A minibinder for a bacterial hydrogenase subunit D domain protein

The target is a bacterial protein containing an F420-non-reducing hydrogenase iron-sulfur subunit D domain, and the sequence used may cover only one domain of it.

Target sequence: MAKQSEKKIVAFCCENSALKAAEALDGPAALEVLAAVELVRLPCTGKAETGLLLECLEKGHPGVLVLGCPADNCKFLVGSSRARKRVEVTRRLLKEAGLSEERVHMDFVSSVDAHRLGRIVREMQERLAALEPAPTPIGGKS

The site comprises two helical stretches, an adjoining loop and the C-terminal tail. Facing it is a helical minibinder of 84 residues.

Starting binder sequence: GRRRRRLEELESFAEAILSKDDFSDLEKVLLRLIIRAFVARVRRDGDRAAARARFRRALRFLLEFPRLRRHIRRNRGRILRAAQ

Folding the sequences together gives this model.
């Protein structure tokens, strides 16, 4: 039986929305998210370049979330729209590479909606659990 | 065993290819991911024919990148033999 990846999902969080929602979590929900996800702060999800997302998978992470501002609240005007396009390109590249496009997912979380953040993480775990194990780096660290 | 050695050869060969040219970060990541996905599928109990078919499709996709195309075509026989 193949070994599942021990690495967490990487979640690139907009500091003005999703990261604040994550910081508002407490109790068991916060523990569940932190056990499943490595939170990475971005000033704007428009900085989530295709190569950066793919590198997470190349390093052995099972999946990547890009969690941006709702469309009307993006501090950098077009940041979430640009991030969406980059995630779409990344998903297409994964499909062409013979991997699941489900390994990269974008969603939008307001700063006050910690419950939605929890649901997004749980749904991502479920999507990834249905997939074959993530590739493990050879000769490297995990 | 023999399967493990061939898979290690394929991964080592991927890095040898990447050392031969000034590949972009995207080209490097794509080749590594495709090789590692194939290796992971072969190590799992499963249909190796399906794993090879996916691998061949992914290699064809890489031919859209001119530098990867040149090196993959130059080394196609070695790559496909290692993937058997």
């Amino acid at each position: 039986m193949a070994k599942q990846s021990e690495k967490k999902i990487v979640a690139f969080c907009c500091e003005n929305s999703a990261l604040k929602a994550a910081e508002a979590l407490d109790g068991p929900a916060a523990l569940e998210v932190l056990a499943a996800v490595e939170l990475v702060r971005l000033p704007c999800t428009g900085k989530a370049e295709t190569g950066l997302l793919l590198e997470c998978l190349e390093k052995g992470h099972p999946g990547v979330l890009v969690l941006g501002c709702p469309a009307d609240n993006c501090k950098f005007l077009v940041g979430s729209s640009r991030a969406r396009k980059r995630v779409e390109v990344t998903r297409r590249l994964l499909k062409e590479a013979g991997l699941s496009e489900e390994r990269v997912h974008m969603d939008f979380v307001s700063s006050v909606d910690a419950h939605r953040l929890g649901r997004i993480v749980r749904e991502m775990q479920e999507r990834l659990a249905a997939l074959e194990p993530a590739p493990t780096p050879i000769g490297g660290k995990s | 065993g023999r399967r493990r050695r061939r898979l290690e050869e394929l991964e080592s060969f991927a890095e040898a290819i990447l050392s031969k040219d000034d590949f972009s970060d995207l080209e490097k990541v794509l080749l590594r991911l495709i090789i590692r996905a194939f290796v992971a599928r072969v190590r799992r109990d499963g249909d190796r024919a399906a794993a090879r078919a996916r691998f061949r499709r992914a290699l064809r996709f890489l031919l859209e990148f001119p530098r990867l195309r040149r090196h993959i075509r130059r080394n196609r026989g070695r790559i496909l033999r290692a993937a058997q």

On the target, L54, L57, L93, A97 and L99 offer a nonpolar surface, accompanied by the acidic E55, E58 and E96, while the tail supplies E132, several prolines and I138. The binder meets this site mainly through helices 2 and 3. All structures and changes in binding described here are computed predictions, and none is a measurement.

Each variant is made from the best design so far, called the parent, and is compared with it. Substitutions are always in the binder, as are any residues not identified as the target's.

Variant 1. With L to N at position 26 and F to L at position 61, the variant should bind far less tightly than the parent. In the parent, L26 on helix 2 grazes target L54 and L93, and F61 on helix 3 rests against target L93 and E96. The variant cannot be placed reliably on the target. Reduced nonpolar cover around target L93 is a plausible cause, but the two substitutions cannot be separated.

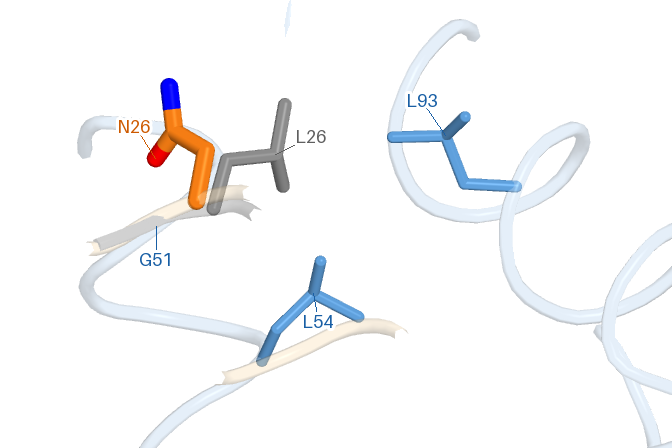
L to N at position 26, overlaid on the parent's pose, with the old side chain gray, the new one orange and target G51, L54 and L93 blue. In every panel, a dashed line is a polar contact in that particular model; the description keeps to bonds found in a majority of the models.

Variant 2. The binder bearing L to D at position 26, V to Q at position 29 and A to R at position 37 is predicted to engage the target far less tightly than the parent does. All three original side chains lie on helix 2 and touch target leucines. Polar or charged groups would be costly to bury there, which may explain why no dependable binding arrangement emerges.

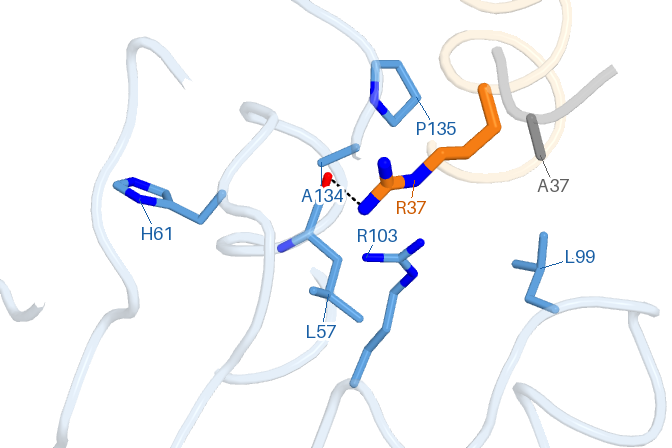
A to R at position 37, with target L57, L99, R103 and P135.

Variant 3. The predicted affinity conferred by L to E at position 26 and V to L at position 29 exceeds that of the parent. L29 keeps the valine's contacts with target L54 and E58 and extends to target G51 and E55, while E26 lies against target L93. Elsewhere, R54 gains a hydrogen bond to the backbone of target G98, although some helix 2 packing is lost. The longer leucine probably fills the surface better, but neither substitution is tested alone. Both are carried forward.

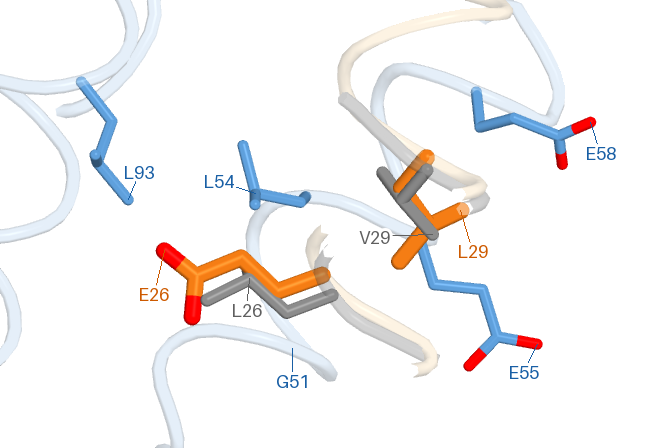
V to L at position 29 and L to E at position 26, with target G51, L54, E55, E58 and L93.

Variant 4. Together, E to Y at position 11, A to G at position 58 and F to L at position 61 are expected to compromise affinity. On helix 1, Y11 meets target I138 as the glutamate does. On helix 3, L61 retains the ring's partners, target L93, E96 and A97, while G58 only brushes target A97. Thinner packing by helix 3 may be responsible, though the contacts change little. The parent stays.

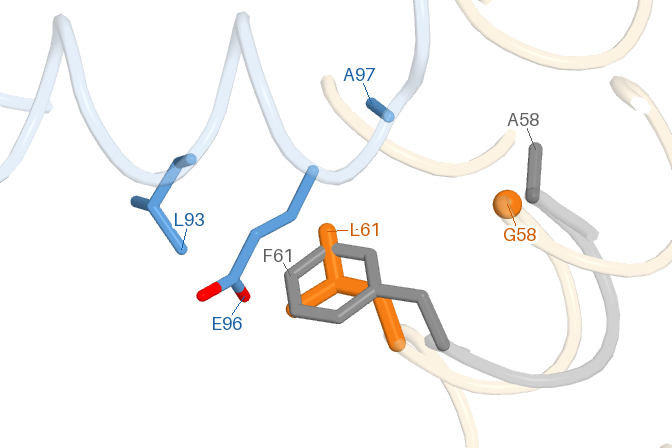
F to L at position 61 and A to G at position 58, with target L93, E96 and A97.

Variant 5. For R to L at position 54, predicted affinity falls sharply relative to the parent. From helix 3, the arginine donates a hydrogen bond to the backbone of target G98 and forms a salt bridge with target E132. Leucine can do neither and finds no lasting contact, and the binder shifts on the target. This single substitution suggests that R54 anchors the binder's orientation.

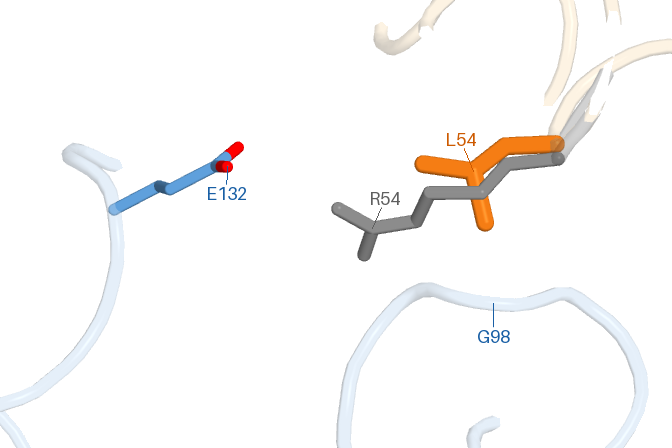
R to L at position 54, with target G98 and E132.

Variant 6. For R to G at position 36, the predicted binding outlook is favorable. This helix 2 arginine forms a salt bridge and a hydrogen bond with target E58 and lies against target P135, P137 and I138. Glycine gives these up for a backbone-to-backbone hydrogen bond with target T136, while R32 gains target I138 and L33 gains target L54 and P135. Removing the side chain apparently lets the tail settle against the helix, outweighing the lost ion pair. This variant becomes the parent.

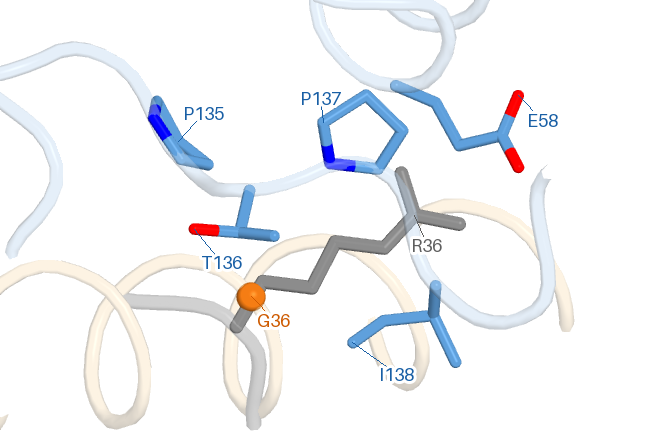
R to G at position 36, with target E58 and P135 through I138.

Variant 7. With V to A at position 39, the variant should bind about as well as the parent. The valine on helix 2 sits against target T136, which alanine scarcely reaches. That side-chain contact seems to contribute little, and with no advantage from the change, valine stays.

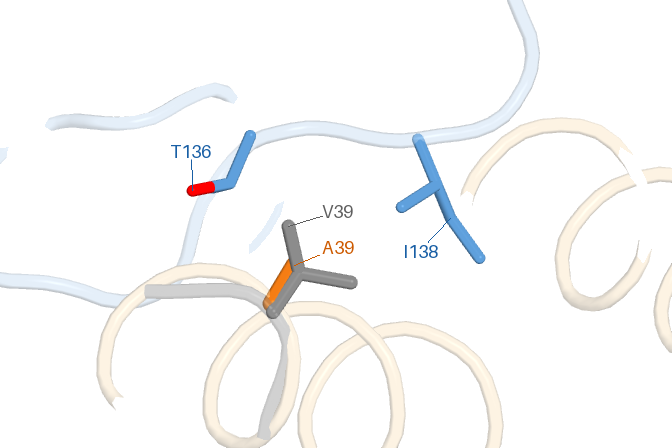
V to A at position 39, with target T136 and I138.

Variant 8. The binder bearing A to M at position 37 is modelled as engaging the target far less tightly than the parent does. Alanine touches target P135. Methionine also reaches target L99 and E132, but the hydrogen bond from R54 to target G98 disappears. The added bulk probably disturbs that anchor, at a cost the new packing cannot repay.

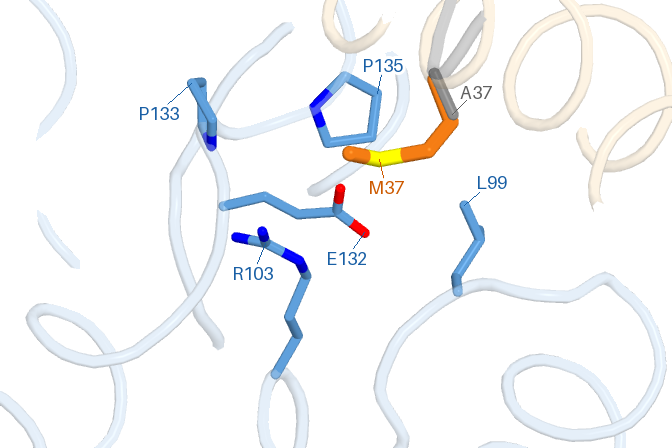
A to M at position 37, with target L99, E132 and P135.

Variant 9. The predicted affinity conferred by L to F at position 29, R to M at position 54 and F to M at position 61 trails the parent's by a wide margin. No reliable complex emerges, so the new contacts are unknown. Methionine cannot reproduce the polar bonds of R54 to target G98 and E132, which recalls variant 5. However, a ring crowding target G51 and L54, or poorer packing at target A97, could also contribute.

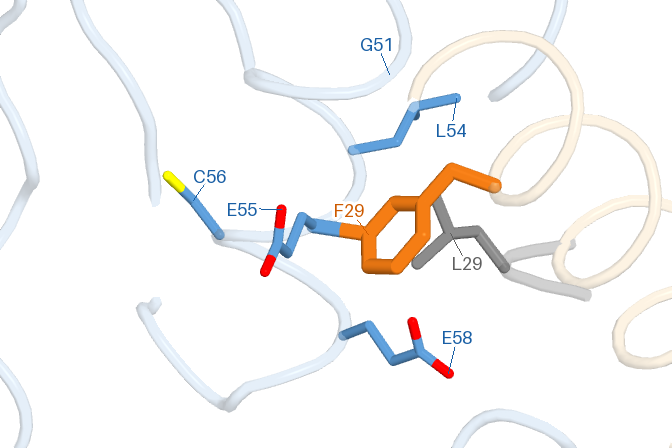
L to F at position 29, with target G51, L54, E55 and E58.

Variant 10. The substitution of A to G at position 58 is predicted to leave affinity about unchanged. Losing the methyl group loosens contact with target A97, and L33 loses target L99, while A40 gains target P133 and P135, perhaps in compensation. This substitution alone is therefore unlikely to explain variant 4. It is not kept.

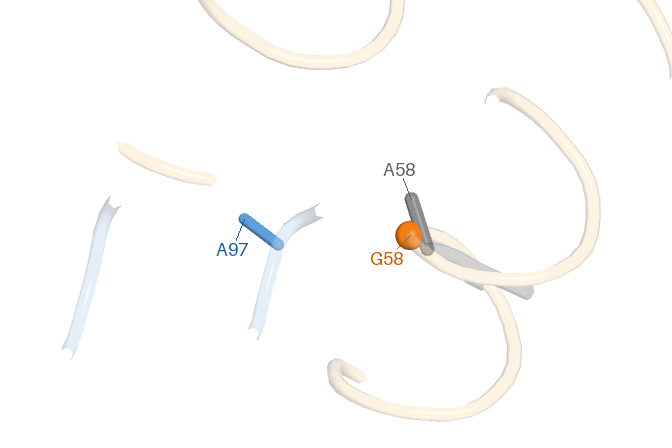
A to G at position 58, with target A97.

Variant 11. For L to S at position 18 with F to L at position 61, computed affinity falls steeply. L18 on helix 1 has no persistent target contact, whereas F61 covers target E96 and A97, and the variant has no trustworthy placement. Serine might weaken the binder's own fold. Every variant containing L61 fares poorly, but each carries other changes too.

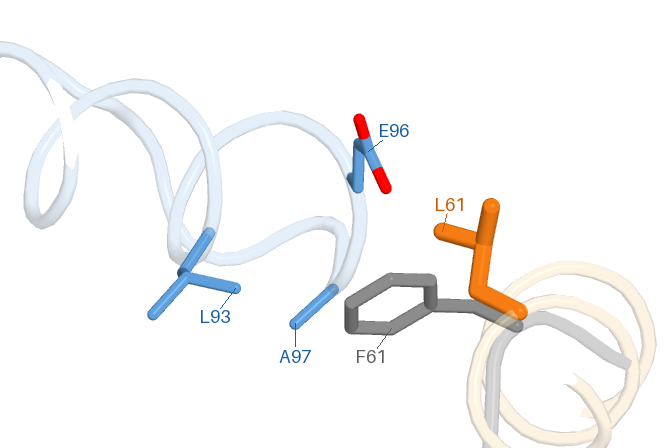
F to L at position 61, overlaid on the parent's pose, with target L93, E96 and A97.

Variant 12. For D to R at position 25, I to V at position 35 and E to R at position 64, the computed binding outlook is positive. On helix 2, D25 has no steady partner, but R25 touches target G51 and pairs with target E55. On helix 3, R64 replaces a like-charge approach to target E96 with a salt bridge. V35 preserves the contact with target I138. Better charge complementarity is the likely explanation, although the individual shares are unknown. All three pass into the new parent.

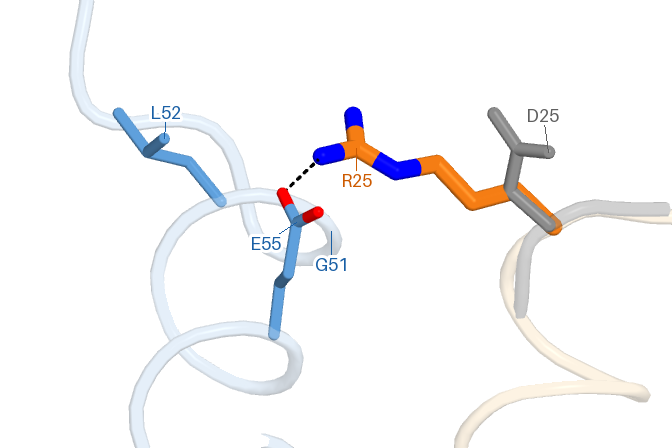
D to R at position 25, with target G51, L52 and E55.

Variant 13. With R to K at position 32, the variant should bind about as tightly as the parent. Both side chains reach from helix 2 to target E58 and I138. Lysine adds a salt bridge to that glutamate, and E15 gains a hydrogen bond to the backbone of target G139. These additions bring no evident benefit, possibly because water competes for the same groups. Arginine stays.

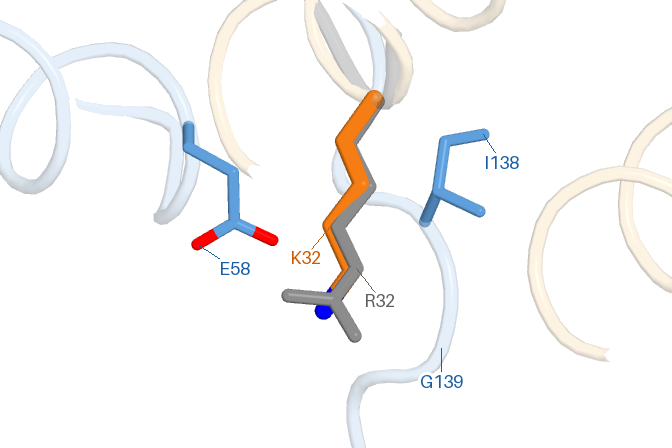
R to K at position 32, with target E58, I138 and G139.

Variant 14. The binder bearing G to R at position 36 and R to A at position 41 is expected to hold the target far less tightly than the parent does. R36 recovers target E58, but the backbone bond to target T136 is lost, along with tail packing by L33, V35 and A37. A41 also forfeits the arginine's bonds to target G98 and E132. Both losses plausibly matter, and a new salt bridge from R44 to target E132 does not rescue the variant.

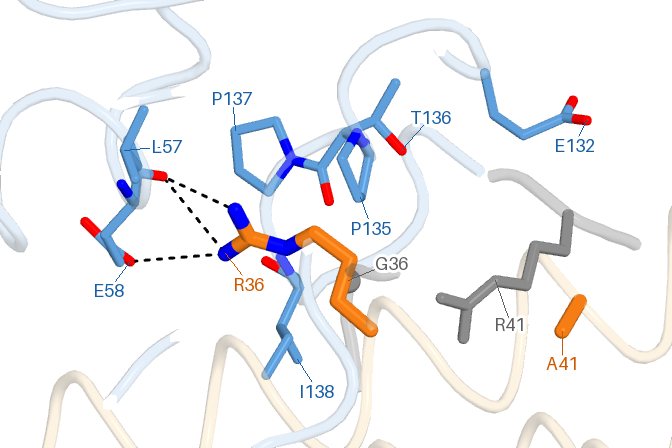
G to R at position 36 and R to A at position 41, with target E58, E132 and P135 through I138.

Variant 15. The modelled affinity conferred by R to K at position 25 and F to Y at position 61 trails that of the parent. K25 keeps the salt bridge to target E55 but loses target G51. Y61 keeps target E96 but loses target A97, and R64 no longer pairs with target E96. Either the shorter cation or the added hydroxyl may fit less well, conservative as both changes look.

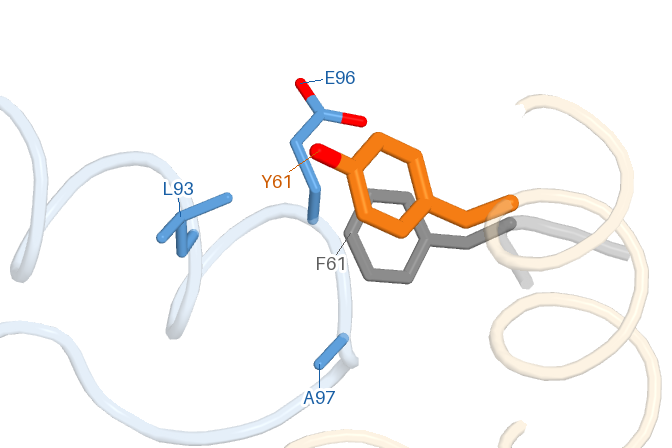
F to Y at position 61, with target L93, E96 and A97.

Variant 16. Combining R to Y at position 25 with E to F at position 26 is predicted to compromise affinity severely. Y25 offers target E55 a hydrogen bond in place of a salt bridge. F26 lies against target L54 and L93, whereas the glutamate only skims the latter. Losing the ion pair may hurt, but several contacts are gained elsewhere, and the size of the decline is unexplained.

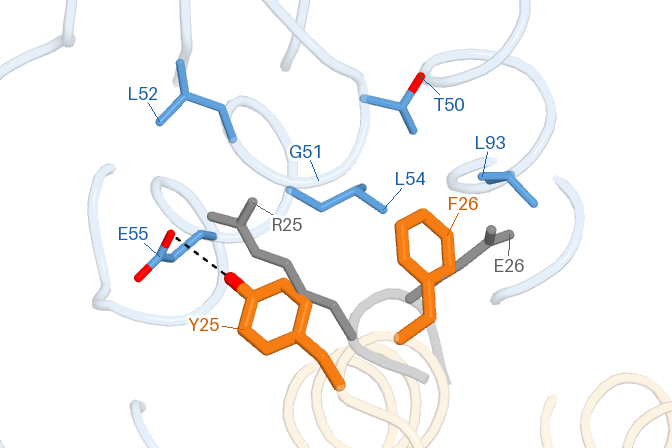
E to F at position 26 and R to Y at position 25, with target G51, L54, E55 and L93.

Variant 17. For R to A at position 44, predicted affinity stays roughly level. The arginine, late in helix 2, leans on target P133, while alanine makes only glancing contact with target A2 and P133. Unlike R54, this arginine has no salt bridge to the target in the parent, which may be why it is dispensable. The parent is retained.

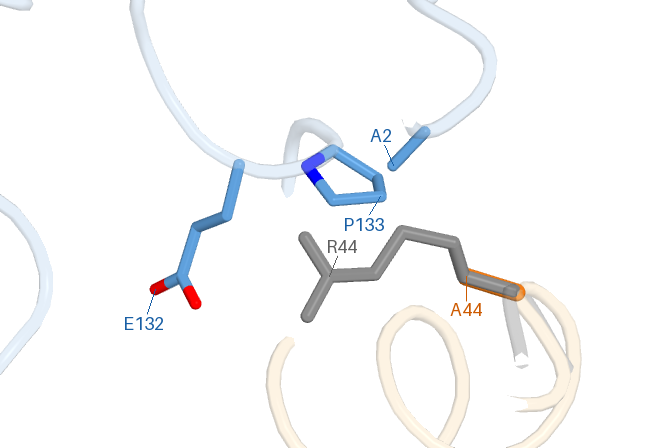
R to A at position 44, with target A2, E132 and P133.

Variant 18. For E to V at position 26 and L to I at position 33, the predicted binding outlook is neutral. V26 remains marginal to the interface, as the glutamate is. I33 keeps target L54, L57, E58 and P135 but loses target L99. An aliphatic side chain of the same size seems adequate here, at least in this pairing. Neither substitution is adopted.

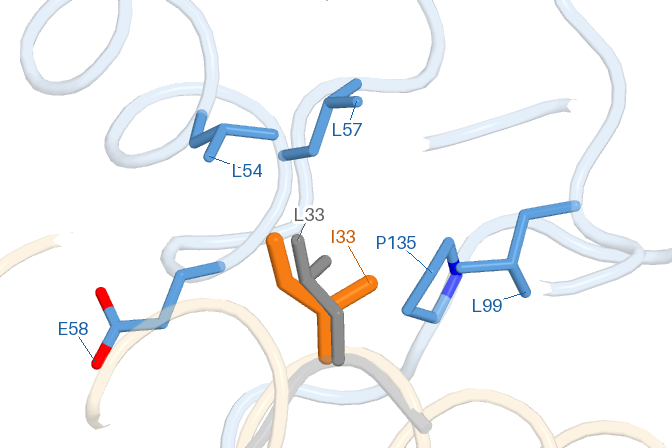
L to I at position 33, with target L54, L57, E58, L99 and P135.

Variant 19. With E to D at position 15, L to H at position 30 and R to A at position 44, the variant should bind far less tightly than the parent. In the parent, E15 lightly touches target I138 and G139, and L30 grazes target L54. The variant yields no credible bound arrangement. Since A44 alone is tolerated, suspicion falls on the other two substitutions or the combination. Such faint contacts do not explain the loss, though histidine might disrupt packing around helix 2.

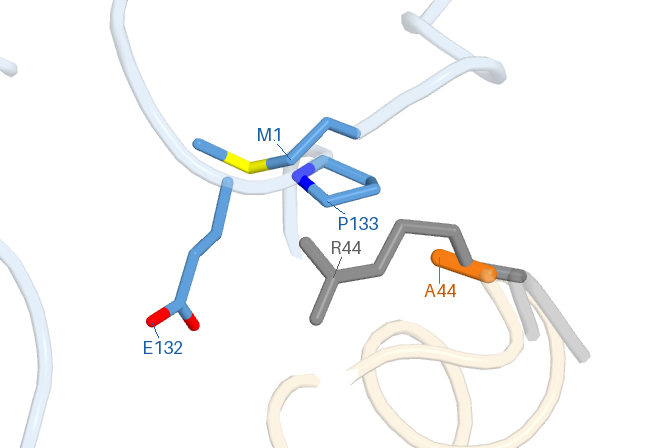
R to A at position 44, with target M1, E132 and P133.

The best design is variant 12, which differs from the start by R25, E26, L29, V35, G36 and R64. It is predicted to bind far better than the starting design, and its interface is modelled with confidence.

Final binder sequence: GRRRRRLEELESFAEAILSKDDFSREEKLLLRLIVGAFVARVRRDGDRAAARARFRRALRFLLRFPRLRRHIRRNRGRILRAAQ

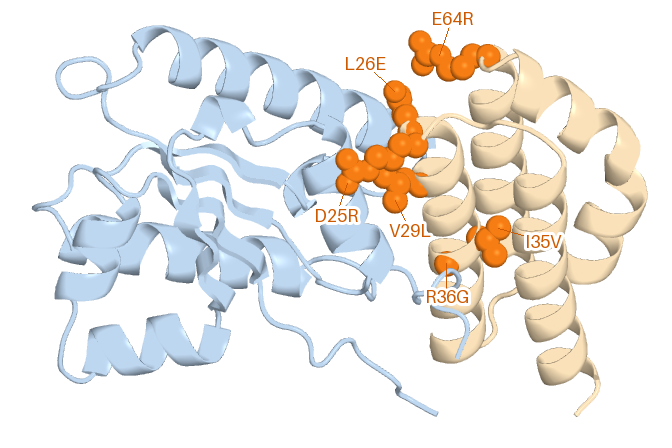
The final complex, with the target pale blue, the binder pale orange and side chains that differ from the start as orange spheres.

The predictions favor a nonpolar center flanked by positive charge. Aliphatic side chains at positions 29 and 33 cover the target helix around L54, while I34 and F61 meet target A97. Arginines at positions 25 and 64 pair with target E55 and E96, and those at 41 and 54 hold both the backbone of target G98 and the carboxylate of target E132, with the clearest evidence for R54. The target's tail calls for small residues: glycine at 36 permits a backbone hydrogen bond to target T136, and alanine at 37 fits against target P135.

Positions 32, 39, 44 and 58 tolerate the single substitutions tried. The predictions disfavor bulk at 36 or 37 and loss of the arginine at 54. Less certainly, because the evidence comes from combined substitutions, they also argue against replacing F61 or R41, placing acidic residues at 25 and 64 or aromatic ones at 25 and 26, and making positions 18, 29 or 30 polar.